# Fitting an antibody Fv to an acidic, aromatic site on a YopX family protein

The site on this Bacillus YopX family protein posed a mixed chemical problem. Aromatic and aliphatic side chains lay among carboxylates, amides and exposed loop backbone, so a binder had to cover greasy surface without leaving polar groups buried and unpaired.

Target sequence: MREIKFRAWDENSQEMIYEVGITPEGIPYSIPENAEGCDQFNYFLTCHKMQYTGLKDKNGRDIYEGDILEKTSELYTNFGKTPTGKFHTSYIKVIWIDDGWGYEVIENNGRGCVIGHKWKGIDVATKYSVVCGNIYEEPELLKSE

Starting Fv: VH: QVQLQESGPGLVKPSETLSLTCTVSGFSETLSKNHWVRQAPGKGLEWLGVIYTIGIISYNTPFTSRLTISVDTSKNQFSLKLSSVTAADTAVYYCARTDTSGDYHWGQGTLVTVSS VL: EIVLTQSPDFQSVTPKEKVTITCRASQSVRKYLHWYQQKPDQSPKLLIKHVSTLVSGIPSRFSGSGSGTDFTLTINSLEAEDAATYYCQQDFTEKSTFGQGTKLEIK

Co-folded model of the target and the binder:
């Protein structure tokens, strides 16, 4: 069974809360660290929920919905057989597309991927990627210059 | 524009039940946290408990056996009942509501004196 | 229970001077720390939410800083109307707690 877990962004406090519970009504809640007594939950009325994708980046870091990944791959010639020593770098935002995880290209170094396009599937992309932020804690990474 | 007003008897006899109602106006959000806080004369603020509009309740530990908080969303009211009161329960009682911006809106407070 | 300890309990201050009030939490409350002003016979008035966010309508001479367990309320140029009792509050846990209060008086 794949691991099911969530994080929540609290816009009011500017805090990301990991491993939140979800009520039947869909309200995120957390158990405070070092809490005395097990029934002192803090319920988040206006938080943005983000689901764990079940996938990890190339360094083993969990990838969540709304994460921004730096994807780097070497450019090849001769039908993929000859490495050039040059690298394609793009920044991708993890999103849900229809029935699965995918990504939107938000920045690149001028090659390959079309900025703003959305692609289904992230399992291959994650093998070449490192989590470098998310849409709430690092909104500046979404800039278009 | 949000206004909270406490109402209820200002004098309660020992061993009886203290009962207060908070009426909220100017509030249109469907979700909120509704708090009761008290302040004994010359003392600091003491949080008593909270009820969410979705019905979740939490009480401060010393009051779990004596305190009941309820909400009536149709009247935009929430209430406090504190049973078996003593002179130590003499305080100004405040109601407060947390909005979706994280602001606390406070009532003006009502003094409840416990005396024979 | 998270205990909040304020310092000082009482301070007599000259107008126009800078005032610093501290709040220490017995365990981390992250950024869930708020500051209130209370004048005699009035309800508490929220000044600062989430450590440093100034509430609308509050004068800019009030500021807050800190994180985790150590927090500070600063009044950069004290006005006569700032004579009051100040409280910190945490609501990181469902059971919210308040500091014991700091009373400011004007010399």

All structures and outcomes here were computed predictions, not laboratory measurements. Numbering is sequential along each chain, and binder residues are marked VH or VL.

At the start, VH Lys33, Tyr52 and Ile56 met the target loop from Asn42 to Leu45, while VL Arg30, Lys31, Tyr32 and His50 faced the target stretch from Asp10 to Glu15.

## Trial 1: VH Glu29Met/Ile56Leu/Ser101Lys

Predicted binding was weaker with VH Glu29Met/Ile56Leu/Ser101Lys than with the starting design. VH Ile56 had rested against target Tyr43, VH Ser101 had grazed target Asn12, and VH Glu29 had lacked a consistent partner. The variant could not be placed reliably, so its contacts and the mutation responsible remained unknown.

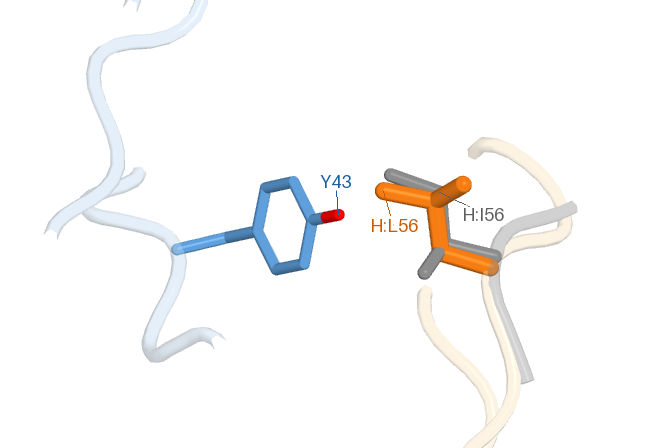
VH Ile56Leu overlaid on the earlier pose near target Tyr43, with the old side chain gray, the new one orange and the target blue. Here and below, any dashes link polar atoms that lie close in one sampled model; the text follows the consensus of the predictions, so the two can differ.

## Trial 2: VL Gln27Asn/Lys31His/Lys95His

VL Gln27Asn/Lys31His/Lys95His was predicted to be deleterious. The original residues had touched target Asn34, Glu15 and, faintly, Gln40, respectively. Shorter side chains and less positive charge may have suited this acidic surface poorly, but no dependable pose emerged to test that idea.

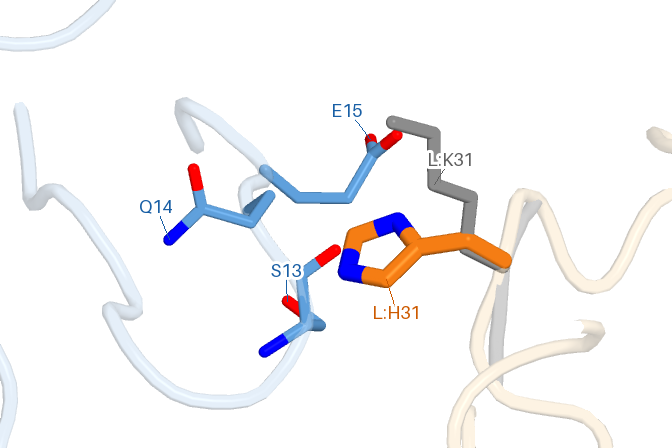
VL Lys31His overlaid on the earlier pose, with target Ser13, Gln14 and Glu15.

## Trial 3: VL Lys31Tyr/Asp91Leu/Thr93Leu

With VL Lys31Tyr/Asp91Leu/Thr93Leu, predicted binding was weaker. VL Lys31 had lain against target Glu15 and VL Thr93 against target Pro32, while the VL Asp91 backbone had hydrogen-bonded to target Asn42. All three positions became more hydrophobic, but the resulting geometry was uncertain and their effects could not be separated.

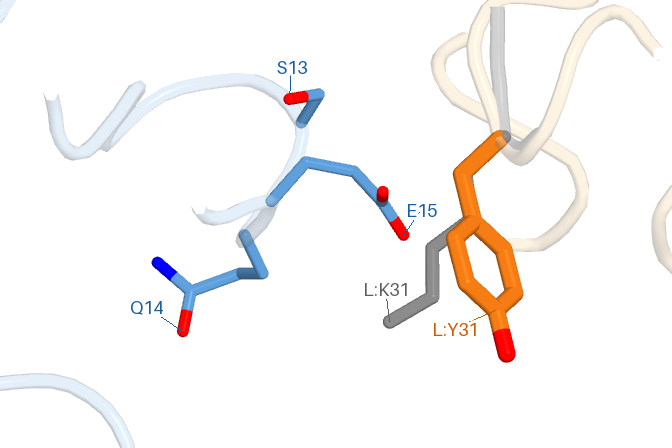
VL Lys31Tyr superimposed on the earlier pose beside target Ser13, Gln14 and Glu15.

## Trial 4: VH Leu31Lys/Ile56Leu

The pair VH Leu31Lys/Ile56Leu was predicted to be deleterious and gave no trustworthy pose. VH Leu31 had brushed target Ile27 and Leu45, an unpromising setting for a charge. VH Ile56Leu, shared with trial 1, may have altered the fit against target Tyr43, although it was never tested alone.

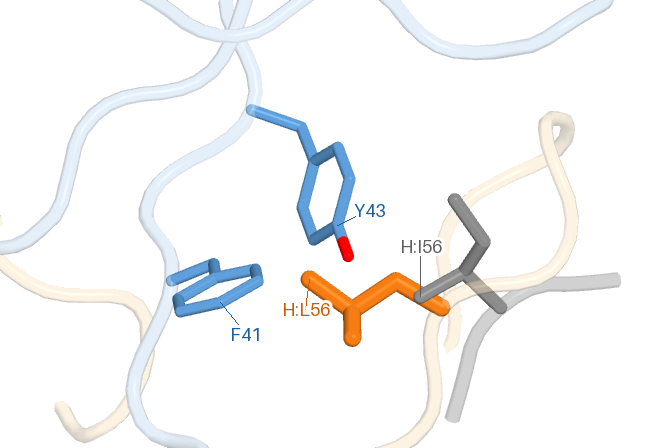
VH Ile56Leu overlaid on the earlier pose, with target Phe41 and Tyr43.

## Trial 5: VH Lys33Leu and VL Gln27Lys/Arg30Phe

Combining VH Lys33Leu with VL Gln27Lys/Arg30Phe made predicted binding weaker, so the starting design remained the current lead. VH Lys33 had hydrogen-bonded to the target's Asn42 and Tyr43 backbone, VL Arg30 had formed a salt bridge with target Glu15, and VL Gln27 had touched target Asn34. Leucine and phenylalanine side chains could not supply those polar bonds, a plausible cost, though the new interface was unresolved.

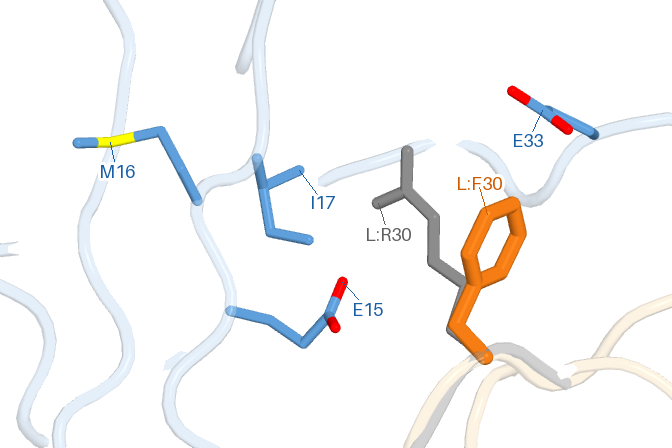
VL Arg30Phe superimposed on the earlier pose near target Glu15, Met16, Ile17 and Glu33.

## Trial 6: VL Glu94Asn

VL Glu94Asn was predicted to be beneficial, and the variant became the current lead. Glutamate had simply leaned on target Phe41, whereas asparagine kept that contact and added a hydrogen bond to the same residue's backbone. An amide can donate a hydrogen bond where a carboxylate cannot, which probably helped, as might removing a negative charge near target Asp39.

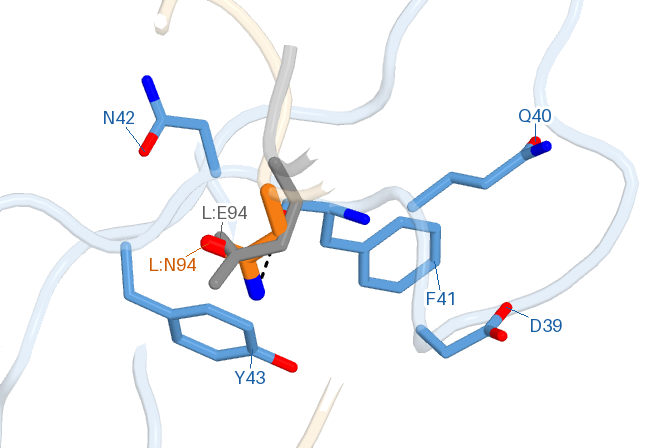
VL Glu94Asn with target Asp39, Gln40, Phe41, Asn42 and Tyr43.

## Trial 7: VH Ser32Asn

VH Ser32Asn was predicted to be neutral and was not kept. Serine and asparagine both merely skimmed target Leu45, so the exchange of small polar residues apparently offered the target little that was new.

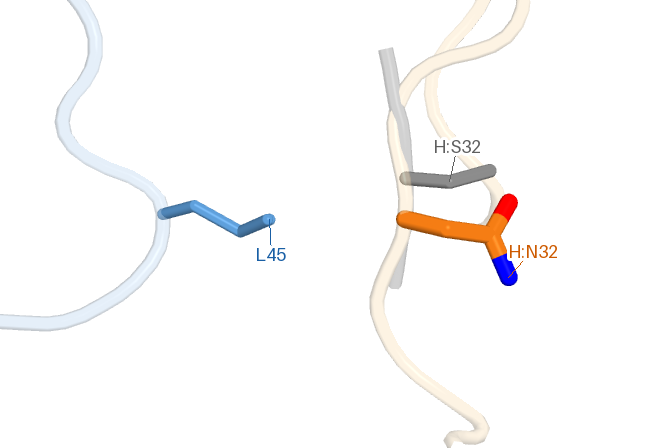
VH Ser32Asn beside target Leu45.

## Trial 8: VL Arg30Lys

Predicted binding was essentially unchanged by VL Arg30Lys, and arginine stayed. Lysine still lay against target Glu15 but lost the salt bridge to it, along with a hydrogen bond to the target Met16 backbone. A new bond from the VL Lys31 backbone to target Glu15 may have compensated.

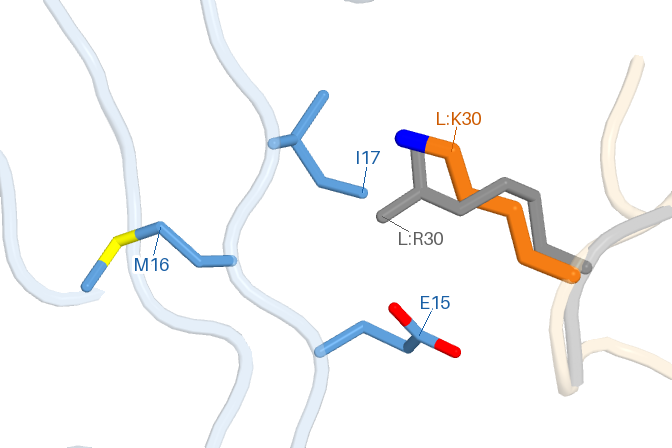
VL Arg30Lys with target Glu15, Met16 and Ile17.

## Trial 9: VH Tyr52Glu/Asp99Lys/Thr100Tyr

VH Tyr52Glu/Asp99Lys/Thr100Tyr left predicted binding far weaker. In the current lead, VH Tyr52 covered target Tyr43 and Leu45 and bonded to the former's backbone. VH Thr100 touched target Leu45 and bonded through its own backbone to target Asn12, while VH Asp99 hardly reached the target. Putting a carboxylate against hydrophobic surface may have hurt, but without a credible pose the blame could not be divided.

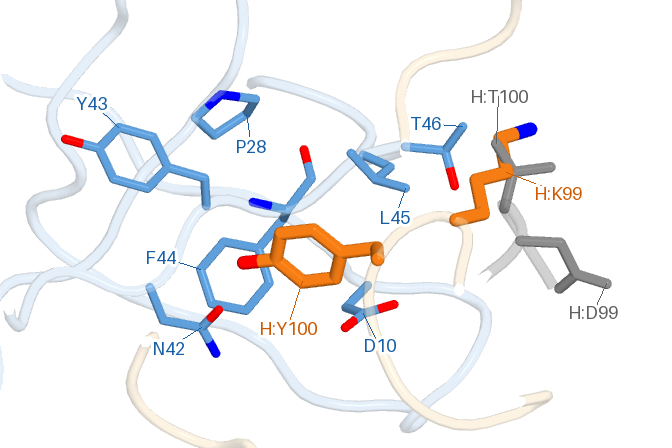
VH Asp99Lys/Thr100Tyr overlaid on the earlier pose, with target Asp10, Pro28, Asn42, Tyr43, Phe44, Leu45 and Thr46.

## Trial 10: VL Thr93Ile

On its own, VL Thr93Ile was predicted to be neutral, leaving the current lead in place. Both side chains sat against target Pro32. VL Asn94 gained packing and a backbone-to-backbone hydrogen bond with target Gln40, and VL Lys95 gained packing against target Asp39. However, VL Arg30 lost its salt bridge to target Glu15, perhaps cancelling those gains.

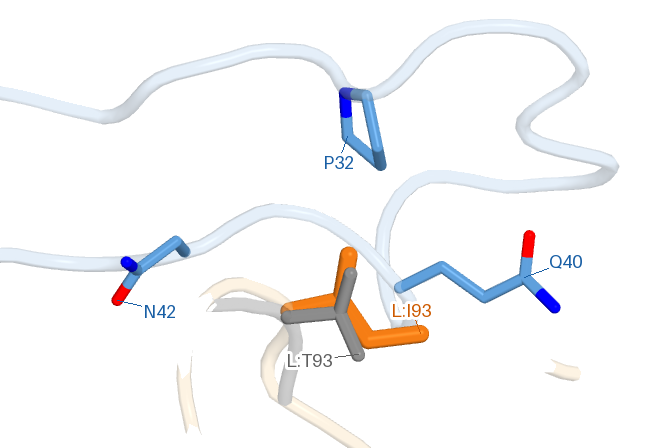
VL Thr93Ile with target Pro32, Gln40 and Asn42.

## Trial 11: VH Ser32Phe and VL Thr93Ile/Lys95Pro

Predicted binding was stronger with VH Ser32Phe and VL Thr93Ile/Lys95Pro, and all three mutations entered the current lead. VH Phe32 only grazed target Leu45, as serine had, and VL Ile93 maintained the contact with target Pro32. VL Pro95 had no lasting target contact, giving up lysine's salt bridge to target Asp39 and its packing against target Gln40.

Elsewhere, VH Tyr52 gained a hydrogen bond to target Asn42, VH Ile54 reached target Ile27, and VL Tyr32 settled against target Asp10. VL Phe92 lost its backbone bond to target Asn42, and VL Asn94 its packing against target Phe41. Proline may have restrained CDR-L3 in a useful shape, but no single mutation could be credited.

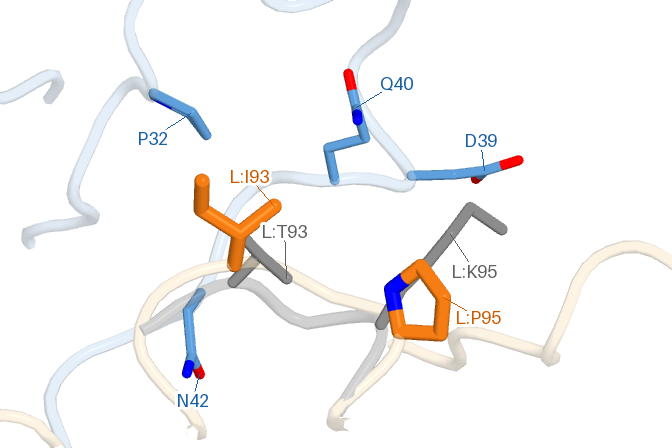
VL Thr93Ile/Lys95Pro with target Pro32, Asp39, Gln40 and Asn42.

## Trial 12: VL Asp91Arg

VL Asp91Arg was predicted to be strongly deleterious, and no reliable complex emerged. Aspartate had bonded to target Asn42 through its backbone, so that contact alone did not explain the loss. A long cationic side chain may have crowded the interface or reshaped CDR-L3. Trial 3, which included leucine here, was also consistent with a preference for aspartate.

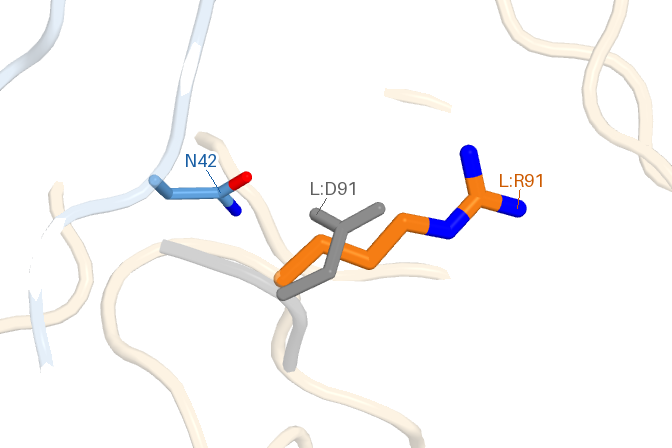
VL Asp91Arg superimposed on the earlier pose beside target Asn42.

## Trial 13: VH Ile54Phe/Ser58Ala

VH Ile54Phe/Ser58Ala gave stronger predicted binding and was carried forward. VH Phe54 kept isoleucine's contact with target Ile27 and extended to target Tyr43. VH Ala58 surrendered serine's hydrogen bond to the target Asp39 backbone, retaining only a glancing touch. Broader hydrophobic coverage by the ring was a plausible cause, although the mutations were not tested separately.

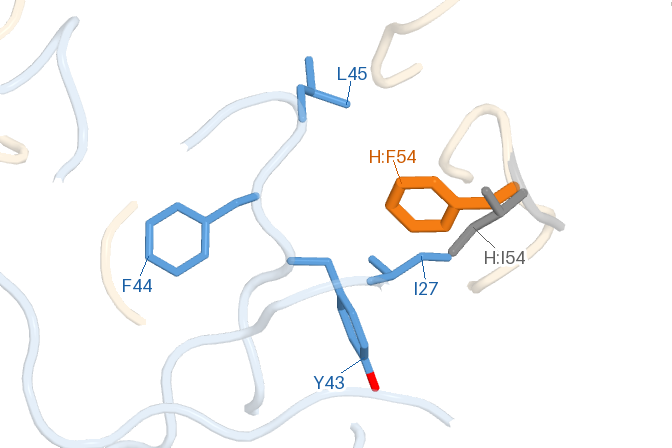
VH Ile54Phe with target Ile27, Tyr43, Phe44 and Leu45.

## Trial 14: VH Tyr52Glu

With VH Tyr52Glu alone, predicted binding was far weaker than for the current lead. Glutamate still touched target Tyr43 but lost tyrosine's hydrogen bonds to that residue's backbone and to target Asn42. The Fv shifted, separating VH Phe54 from target Tyr43 and breaking the salt bridge between VL Arg30 and target Glu19. Tyrosine's ring and hydroxyl therefore seemed to help position both chains, and their loss could have accounted for much of trial 9.

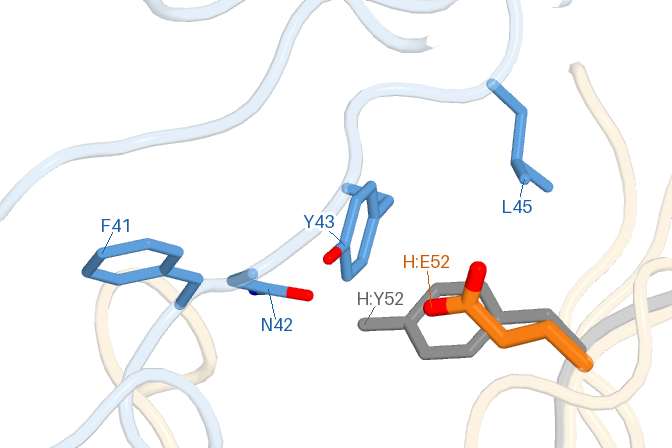
VH Tyr52Glu with target Phe41, Asn42, Tyr43 and Leu45.

## The resulting design

The best design came from trial 13 and carried VH Ser32Phe/Ile54Phe/Ser58Ala and VL Thr93Ile/Glu94Asn/Lys95Pro. Its interface was modelled with confidence, and its predicted binding was far stronger than at the start.

Final Fv: VH: QVQLQESGPGLVKPSETLSLTCTVSGFSETLFKNHWVRQAPGKGLEWLGVIYTFGIIAYNTPFTSRLTISVDTSKNQFSLKLSSVTAADTAVYYCARTDTSGDYHWGQGTLVTVSS VL: EIVLTQSPDFQSVTPKEKVTITCRASQSVRKYLHWYQQKPDQSPKLLIKHVSTLVSGIPSRFSGSGSGTDFTLTINSLEAEDAATYYCQQDFINPSTFGQGTKLEIK

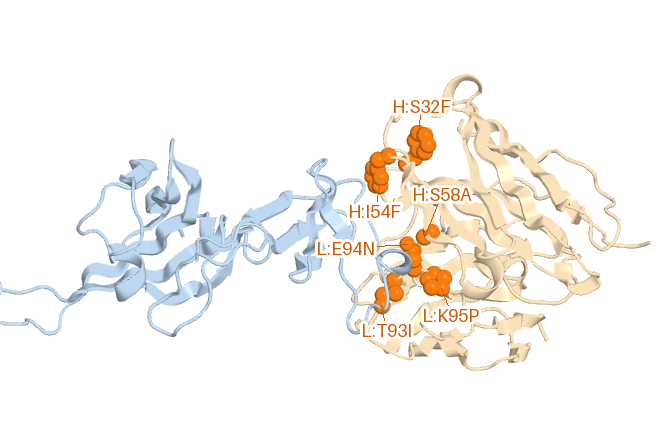
The whole final complex, with the target pale blue, the binder pale orange and side chains that differ from the start as orange spheres.

## What the predictions favored

The predictions favored a binder that covered the target's Gln40 to Leu45 stretch while pairing with its polar groups. The clearest evidence supported tyrosine at VH 52 and a neutral amide at VL 94, each preferred over glutamate. Phenylalanine at VH 54 and isoleucine at VH 56 flanked target Tyr43, although their support came from combined mutations, as did that for proline at VL 95.

VH Lys33 and the VL Asp91 backbone held target Asn42. VL Tyr32, VL His50 and the VH Thr100 backbone supplied hydrogen bonds across target Asp10, Asn12 and Ser13, but were never varied alone. Beside target Glu15, either arginine or lysine served at VL 30.

The predictions argued most firmly against a carboxylate at VH 52 and a bulky cation at VL 91, and more tentatively against replacing the charged hydrogen-bond donors at VH 33 and VL 30 with hydrophobic side chains.